The target is the bacterial ribosomal silencing factor RsfS.

Target sequence: MDSKERARRCAHYAMEKKGYNIRILEIGRLSDLADFLVFVSGNSDRQVQAIAEAVRLGLKRNEGTPPLAVEGMREGRWVLIDYGDVMVHVFQQPVRDFYDLEGMWSEAAEVPSSDRRENRGEKSAGRQ

Starting nanobody, numbered sequentially along the chain: EVQLVESGGGLVQPGGSLRLSCAASGFTFRAAWMSWVRQAPGKGLEWVATILQYGNFKDYVDSVKGRFTISRDNAKKSLYLQMNSLRAEDTAVYYCAKSILATRDIEYRGQGTLVTVSS

Predicted complex (target, then binder):
């Protein structure tokens, strides 16, 4: 599975636990850190944990992809799941707003997610 | 197991500079928030600076802003603190630390390196 599709699957699994404000940023041309960043919001520590777990289990069960690291799961304020080529960030919304991590990647291309409520129309039209 | 090994401390005059280094192992360095904390003689631990995984968000205690620069090299699994315009109140043992995301709480710290700023 390529890195873009892995990022899109992460977004899909996050939505299963009502993750919102989902964005996928392509950063590979801007940084050696990863190829894609996935950003997801939750409303509470429990929901952030549930979203992160859904991503982790979904990739493990359906893709055979375990993470290299998981940080912040116990606290549920900001969870990072590191897959090497894709890094998934799940935040409580106030934490996301305060750190504004997305702002540092303002030049990154955004990949349409499967959450069409935020990314209207065009990616489905070109699929086949 | 997590290991953090600090180096670069020493004796320096007021106004001088030092660069601290920290070698990290036993965890996925690029996924971690990294911090410097310090302990002055007879005092508790004071948070000094934190750098996020990507190296672009940095935060400092007010007393060191404009004088200290935190940086990291994820390929070398190394954390740095450039200390300029040193003052006597900067005298402390400096610890490299792995922080808990979205907090200033320390999950692991090294054994420290002593910085003495004295005439």
């Amino acid at each position: 599975m390529d890195s873009k599709e892995r990022a899109r699957r992460c977004a899909h699994y996050a939505m299963e636990k009502k993750g919102y404000n989902i964005r996928i940023l392509e950063i590979g041309r801007l940084s050696d850190l990863a190829d894609f960043l996935v950003f997801v919001s939750g409303n509470s520590d429990r929901q952030v944990q549930a979203i992160a777990e859904a991503v982790r289990l979904g990739l493990k069960r359906n893709e055979g992809t375990p993470p290299l690291a998981v940080e912040g799961m116990r606290e549920g304020r900001w969870v990072l799941i590191d897959y090497g080529d894709v890094m998934v960030h799940v935040f409580q919304q106030p934490v996301r707003d305060f750190y504004d991590l997305e702002g540092m990647w303002s030049e990154a291309a955004e990949v349409p997610s499967s959450d069409r409520r935020e990314n209207r129309g065009e990616k489905s039209a070109g699929r086949q | 197991e997590v290991q953090l090994v600090e180096s670069g401390g020493g004796l320096v005059q007021p106004g001088g500079s030092l660069r601290l280094s920290c070698a990290a192992s036993g965890f996925t360095f690029r996924a971690a928030w990294m911090s410097w904390v310090r302990q002055a003689p007879g005092k508790g631990l004071e948070w000094v600076a934190t750098i996020l995984q990507y190296g672009n968000f940095k935060d400092y205690v007010d007393s060191v802003k404009g004088r200290f620069t935190i940086s990291r090299d994820n390929a070398k699994k190394s954390l740095y603190l450039q200390m300029n315009s040193l003052r006597a109140e900067d005298t402390a043992v400096y610890y490299c630390a792995k922080s808990i995301l979205a907090t200033r709480d320390i999950e692991y710290r090294g054994q420290g390196t002593l910085v003495t700023v004295s005439s």

All structures and binding outcomes here are computed predictions of the interface, and none has been checked by experiment.

What does A102G do, given that the binder's A102, in CDR3, rests against target R77?

Prediction: The variant is a poorer predicted binder, so the starting design remains the baseline. G102 forms a backbone hydrogen bond to R77, and binder L101 reaches target L80. In this setting, those gains may not repay the lost methyl group and glycine's extra flexibility.

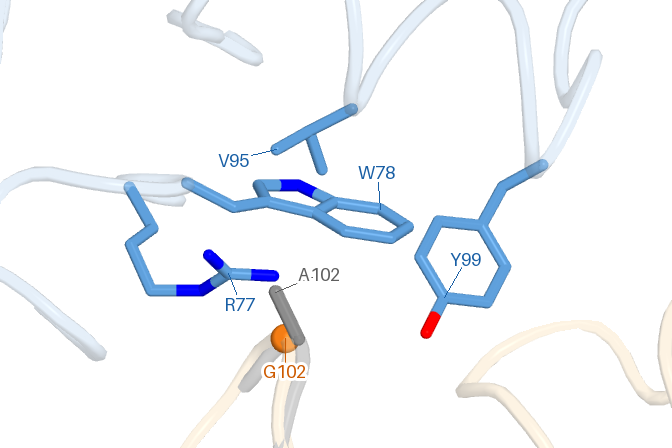
A102G near target R77, W78, V95 and Y99, with the old side chain in gray, the new in orange and target residues in blue. Each close-up shows one of several predicted models, with close polar atoms joined by dashes; the text counts only contacts that most of the models share.

Binder I100, also in CDR3, lies against E75 in a target helix. How does the aromatic mutation I100F fare?

Prediction: It is predicted to bind more weakly and is dropped. F100 only grazes target R74. Binder N74 and L101 gain contacts with target L33 and G72, respectively, but binder T28 loses its hydrogen bond to the target's L68 backbone. The ring probably fits less well beside E75.

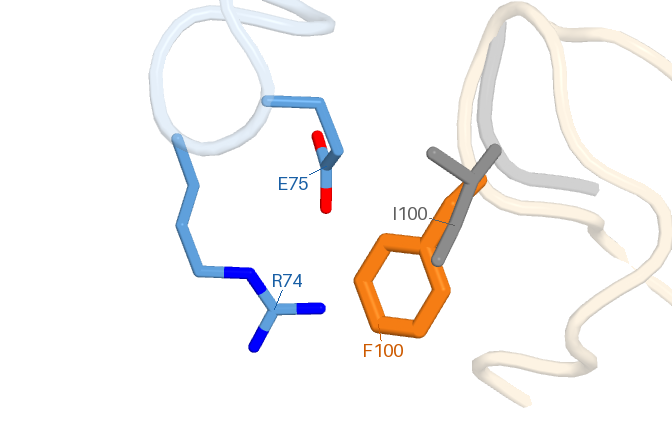
I100F with target R74 and E75.

In CDR1, binder A31 touches L80 on a target strand. What follows from A31H?

Prediction: Binding is predicted to be weaker, and alanine stays. H31 contacts target L80, D82 and M87 and hydrogen bonds to D82. However, binder T28 loses its hold on target L68 and A69, and binder Y54 leaves target M87. The larger residue seems to gain contacts at its neighbors' expense.

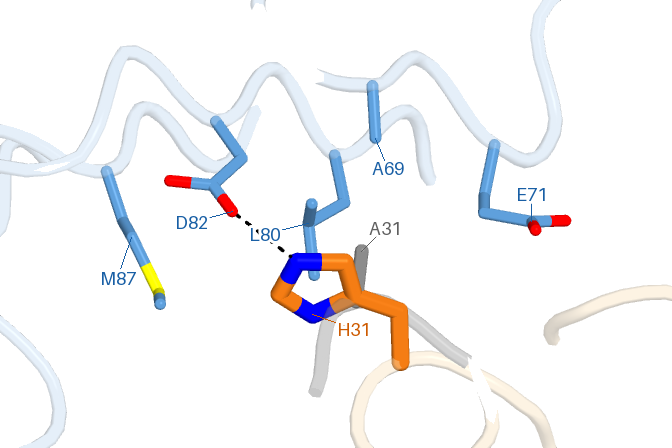
A31H among target A69, E71, L80, D82 and M87.

Binder N56, in CDR2, sits against the target's helical M104. What is the effect of N56W?

Prediction: This variant is predicted to bind more tightly and becomes the baseline. W56 keeps the M104 contact and extends to target D100 and L101. Its broad indole ring plausibly covers more of this partly hydrophobic patch than a small amide can.

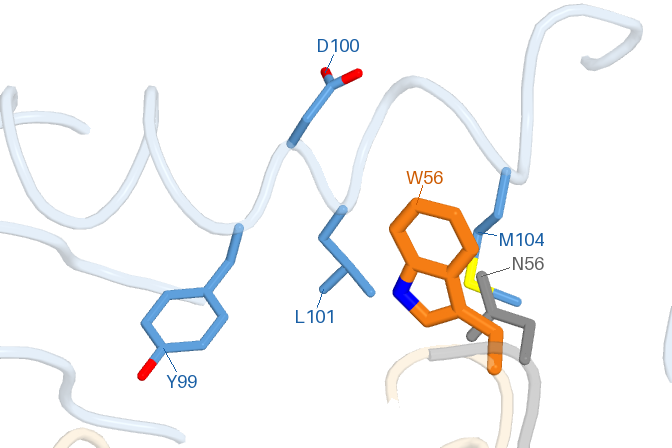
N56W beside target Y99, D100, L101 and M104.

With W56 in place, binder A102 touches target W78 and makes a backbone hydrogen bond to target R77. What does A102G do here?

Prediction: The result is a poorer predicted binder, and the baseline stands. Glycine preserves the hydrogen bond but gives up W78, suggesting that alanine's methyl group provides useful packing in this design.

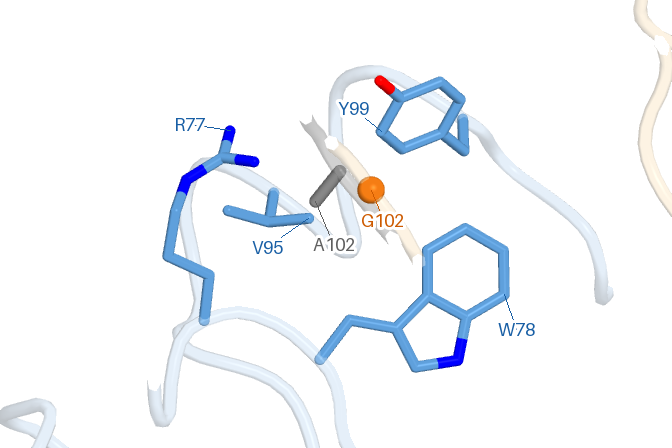
A102G with target R77, W78, V95 and Y99.

Binder I100 still leans on target E75. What if I100N places a polar amide beside that acidic residue?

Prediction: The variant is predicted to bind more weakly and is set aside. N100 stays against E75 and adds a hydrogen bond to it. Elsewhere, binder W33 separates from target Y99, binder L101 leaves target E71, and binder A102 loses its hydrogen bond to target R77. The new polar bond apparently cannot offset that wider loosening.

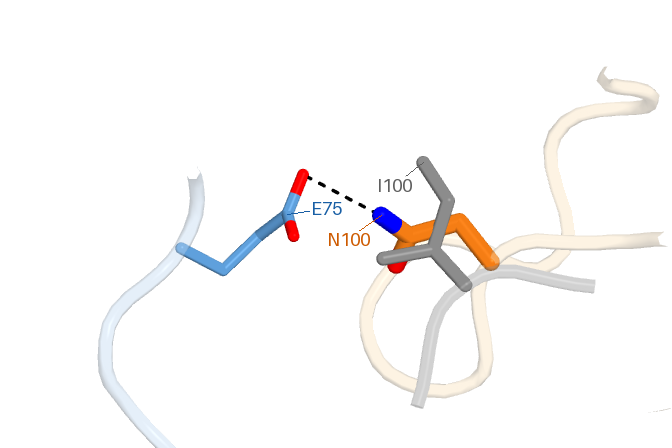
I100N next to target E75.

The binder's W33, in CDR1, meets the aromatic target residues W78 and Y99. What happens when W33A reduces it to a methyl group?

Prediction: This is a better predicted binder, and the baseline now carries W33A+N56W. A33 has no stable contact with the target, but binder Q53 now reaches W78, and binder A102 exchanges its hydrogen bond to target R77 for packing. Removing the bulky ring may let neighboring loops settle more comfortably. A residue can touch the target and still be a net cost.

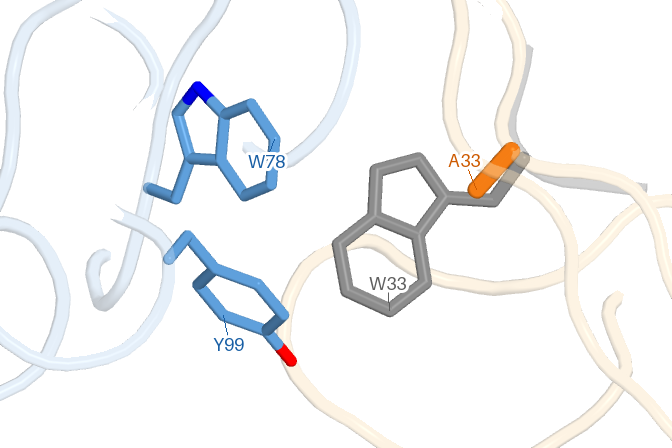
W33A with target W78 and Y99.

How does this baseline respond to I100S, which puts a small hydroxyl side chain where the binder's isoleucine contacts target E75?

Prediction: Weaker binding is predicted, so I100 is retained. Serine scarcely reaches E75, and binder A102 loses target R77, although binder W56 picks up target L101. With aromatic, amide and hydroxyl replacements all falling short, isoleucine's branched, nonpolar shape seems to suit this spot.

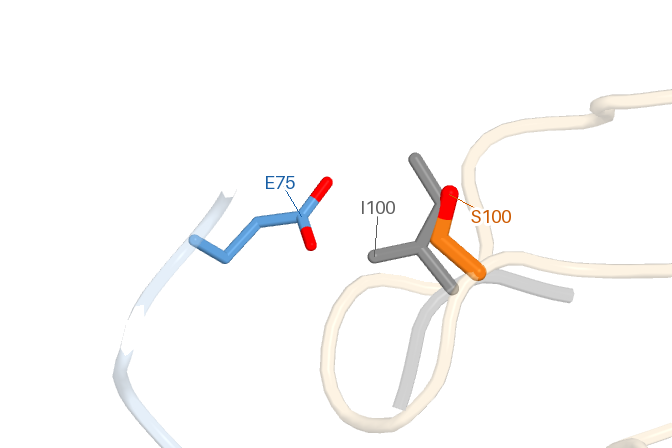
I100S beside target E75.

Binder R30, in CDR1, forms a salt bridge with target D82 and hydrogen bonds to the target backbone at L33 and G84. Binder L101, in CDR3, rests on target E71 and W78. What comes of R30F+L101W?

Prediction: The pair is predicted to bind far more weakly and is discarded. The binder cannot be placed reliably on the target, so no new contacts can be described. Phenylalanine cannot replace arginine's charge or hydrogen bonds, and tryptophan may crowd the leucine site, but neither mutation can be blamed individually.

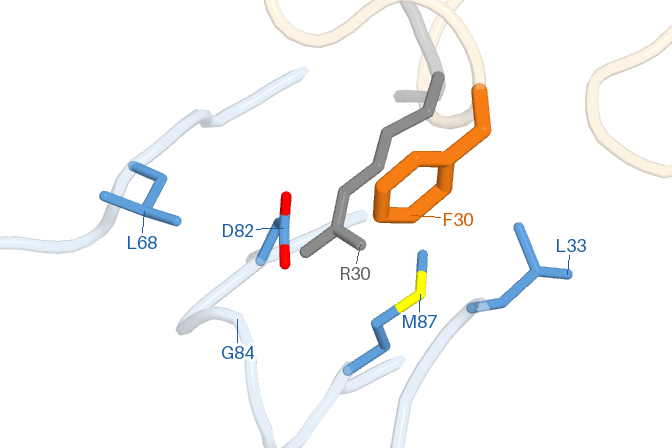
R30F near target L33, L68, D82, G84 and M87.

In the W33A+N56W baseline, binder A102 nestles against both target R77 and W78. How does A102G behave in these surroundings?

Prediction: Predicted binding is about the same, and alanine is kept. G102 trades that packing for a backbone hydrogen bond to R77. The same mutation is unfavorable in the earlier baselines, so its cost appears to depend on the rest of the binder, in a way the contacts do not fully explain.

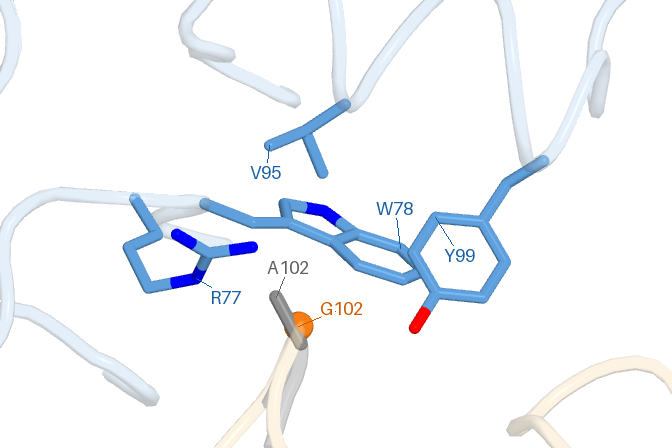
A102G alongside target R77, W78, V95 and Y99.

Binder W56 now contacts only target M104. What does reversing the earlier mutation with W56N do?

Prediction: There is little change in predicted binding, and W56 stays. Asparagine also touches M104, while binder N74 gains target L33. Tryptophan's earlier advantage may have relied on its wider reach to target D100 and L101, which this baseline lacks.

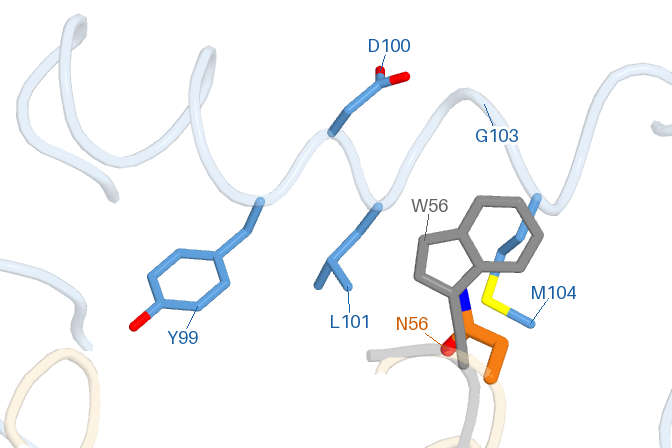
W56N with target Y99, D100, L101, G103 and M104.

Binder S99, in CDR3, makes no lasting contact with the target. What is the outcome of S99I?

Prediction: The variant is a comparable predicted binder and is not adopted. I99 does not engage the target either. Binder Q53 and A102 lose target W78, and binder Y54 loses target L101, yet these losses do not show in the outcome.

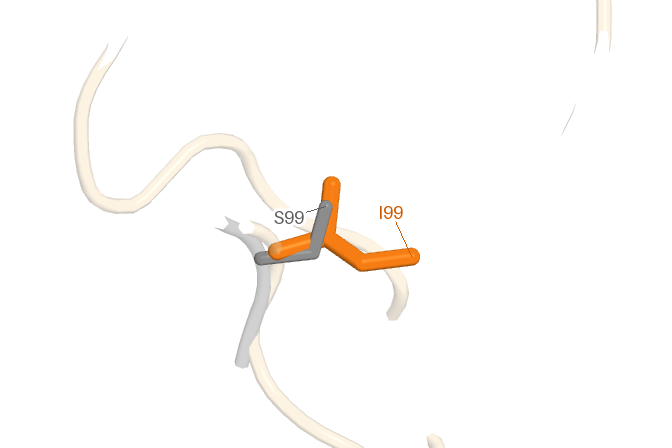
S99I, with no target residue near enough to be drawn.

Binder A31 now only brushes target A69, E71, L80 and D82. What does adding a hydroxyl through A31S change?

Prediction: It is predicted to bind about as tightly as the baseline, which is unchanged. S31 hydrogen bonds to D82, and binder A102 gains a backbone hydrogen bond to target R77. Polar groups must give up water to pair with each other, which may leave little net benefit.

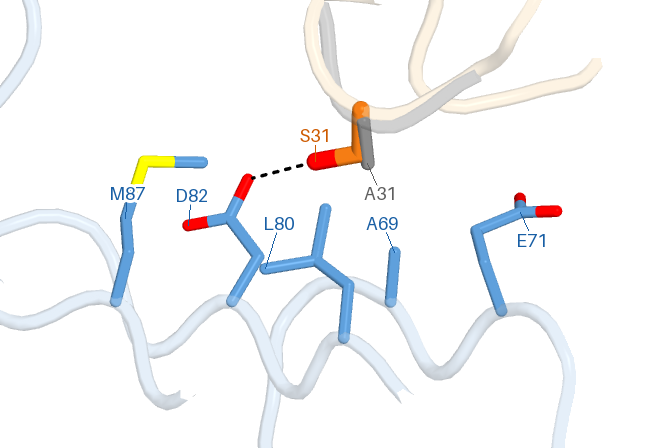
A31S among target A69, E71, L80, D82 and M87.

In CDR2, binder L52 lies against target W78 and Y99. What happens when L52F brings another ring to this aromatic pair?

Prediction: The variant is a far poorer predicted binder, and leucine remains. F52 touches the same residues, but binder F57 loses target F98 and binder A102 loses target R77. The larger, rigid side chain may wedge nearby parts of the interface apart.

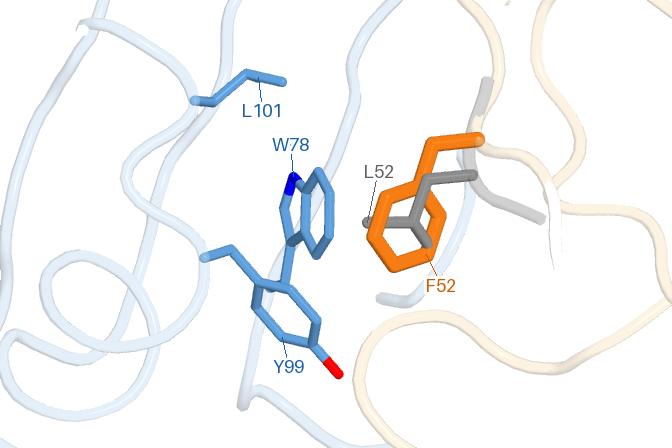
L52F beside target W78, Y99 and L101.

What about L52G, which removes the binder side chain touching target W78 and Y99 altogether?

Prediction: Predicted binding holds roughly level, and the baseline keeps L52. G52 has no persistent target contact, but binder W56 gains target L101 and a hydrogen bond to the target's D100 backbone, while binder A102 gains a backbone hydrogen bond to target R77. These may compensate, and position 52 appears to tolerate a gap better than added bulk.

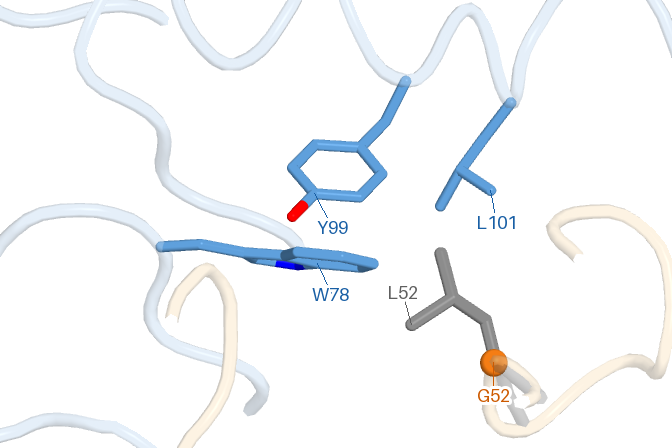
L52G beside target W78, Y99 and L101.

Binder W56 rests on target M104. How does a smaller aromatic, introduced by W56Y, compare?

Prediction: The two are similar predicted binders, so tryptophan carries forward. Y56 maintains the M104 contact. Tryptophan, tyrosine and asparagine all supply it in this baseline, which may be why the choice matters little.

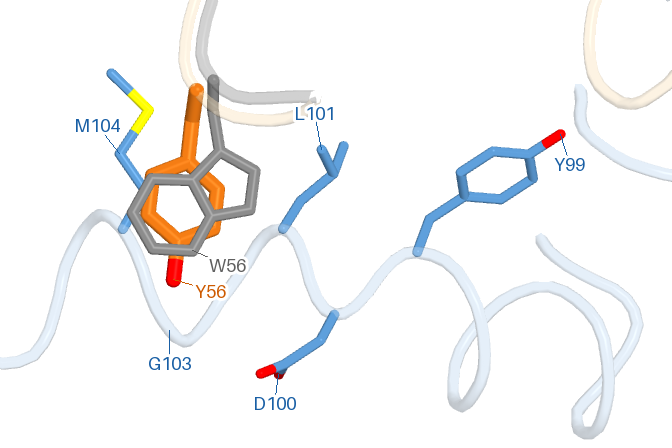
W56Y with target Y99, D100, L101, G103 and M104.

Binder A31 lightly touches target A69, E71, L80 and D82, while binder F57, in CDR2, sits against the target's helical F98 and Y99. What does A31S+F57Y yield?

Prediction: No clear change in binding is predicted, and the pair is not taken up. S31 again hydrogen bonds to D82. Y57 keeps Y99 but not F98, and binder A102 loses target R77. Since A31S alone is also neutral, the tyrosine seems to make little difference.

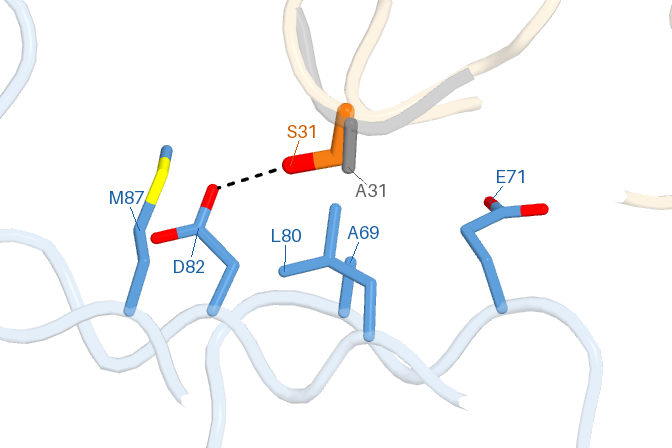
A31S near target A69, E71, L80, D82 and M87.

Binder Q53, in CDR2, contacts the target strand residues W78 and L80, and binder A31 still skims target A69, E71, L80 and D82. What does A31S+Q53M yield?

Prediction: This variant is predicted to bind more tightly and becomes the baseline. S31 hydrogen bonds to D82, and M53 lies against W78 and L80. Methionine's flexible, nonpolar chain probably suits those hydrophobic partners better than glutamine's amide. The neutral result for A31S alone points to Q53M, although methionine is never tested without the serine and the two may cooperate.

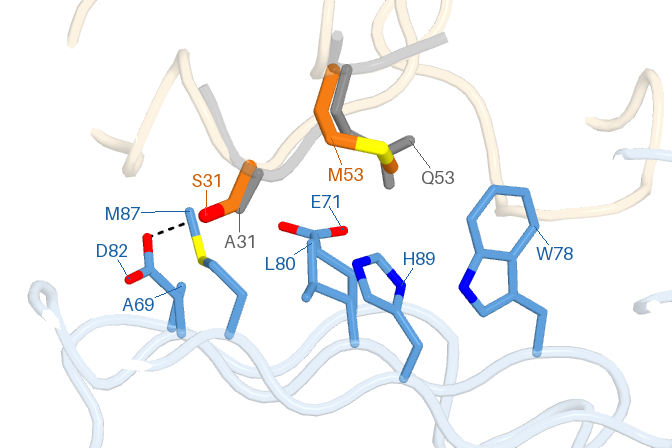
A31S+Q53M with target A69, E71, W78, L80, D82, M87 and H89.

The best design overall carries A31S+W33A+Q53M+N56W. It is a far better predicted binder than the start, and its interface is modelled with confidence.

Final sequence: EVQLVESGGGLVQPGGSLRLSCAASGFTFRSAAMSWVRQAPGKGLEWVATILMYGWFKDYVDSVKGRFTISRDNAKKSLYLQMNSLRAEDTAVYYCAKSILATRDIEYRGQGTLVTVSS

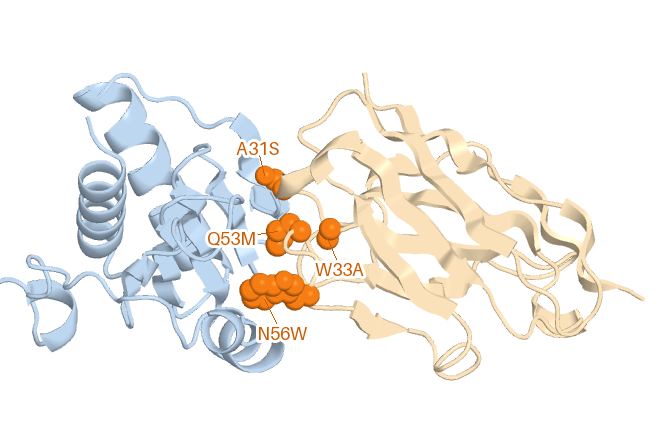
The whole final complex, with the target in pale blue, the binder in pale orange and the side chains that differ from the start as orange spheres.

The predictions favor a binder that covers target W78, L80 and Y99 with moderately sized nonpolar side chains, here L52, M53 and L101, while keeping binder position 33 small. Aromatic binder residues extend this patch. Y54 contacts target L33, M87 and L101 and hydrogen bonds to target H89, F57 meets target F98 and Y99, and W56 covers target M104 and W105. Position 56 tolerates other residues once W33A is present.

Polar anchors complete the modelled interface. Binder R30 and K98 form salt bridges with target D82 and E71, respectively, binder T28 hydrogen bonds to the target's L68 backbone, and binder S31 offers a small hydroxyl to D82. Of these, only S31 is tested singly, with a neutral result. In CDR3, the predictions favor isoleucine at 100 against target E75, and alanine is the safer choice at 102 beside target R77 and W78.

They disfavor rings at binder positions 31, 33, 52 and 100, small polar replacements for I100, and the combination R30F+L101W. Against this target, an extra hydrogen bond is not enough by itself to improve predicted binding, and a side chain is best judged together with what it does to its neighbors.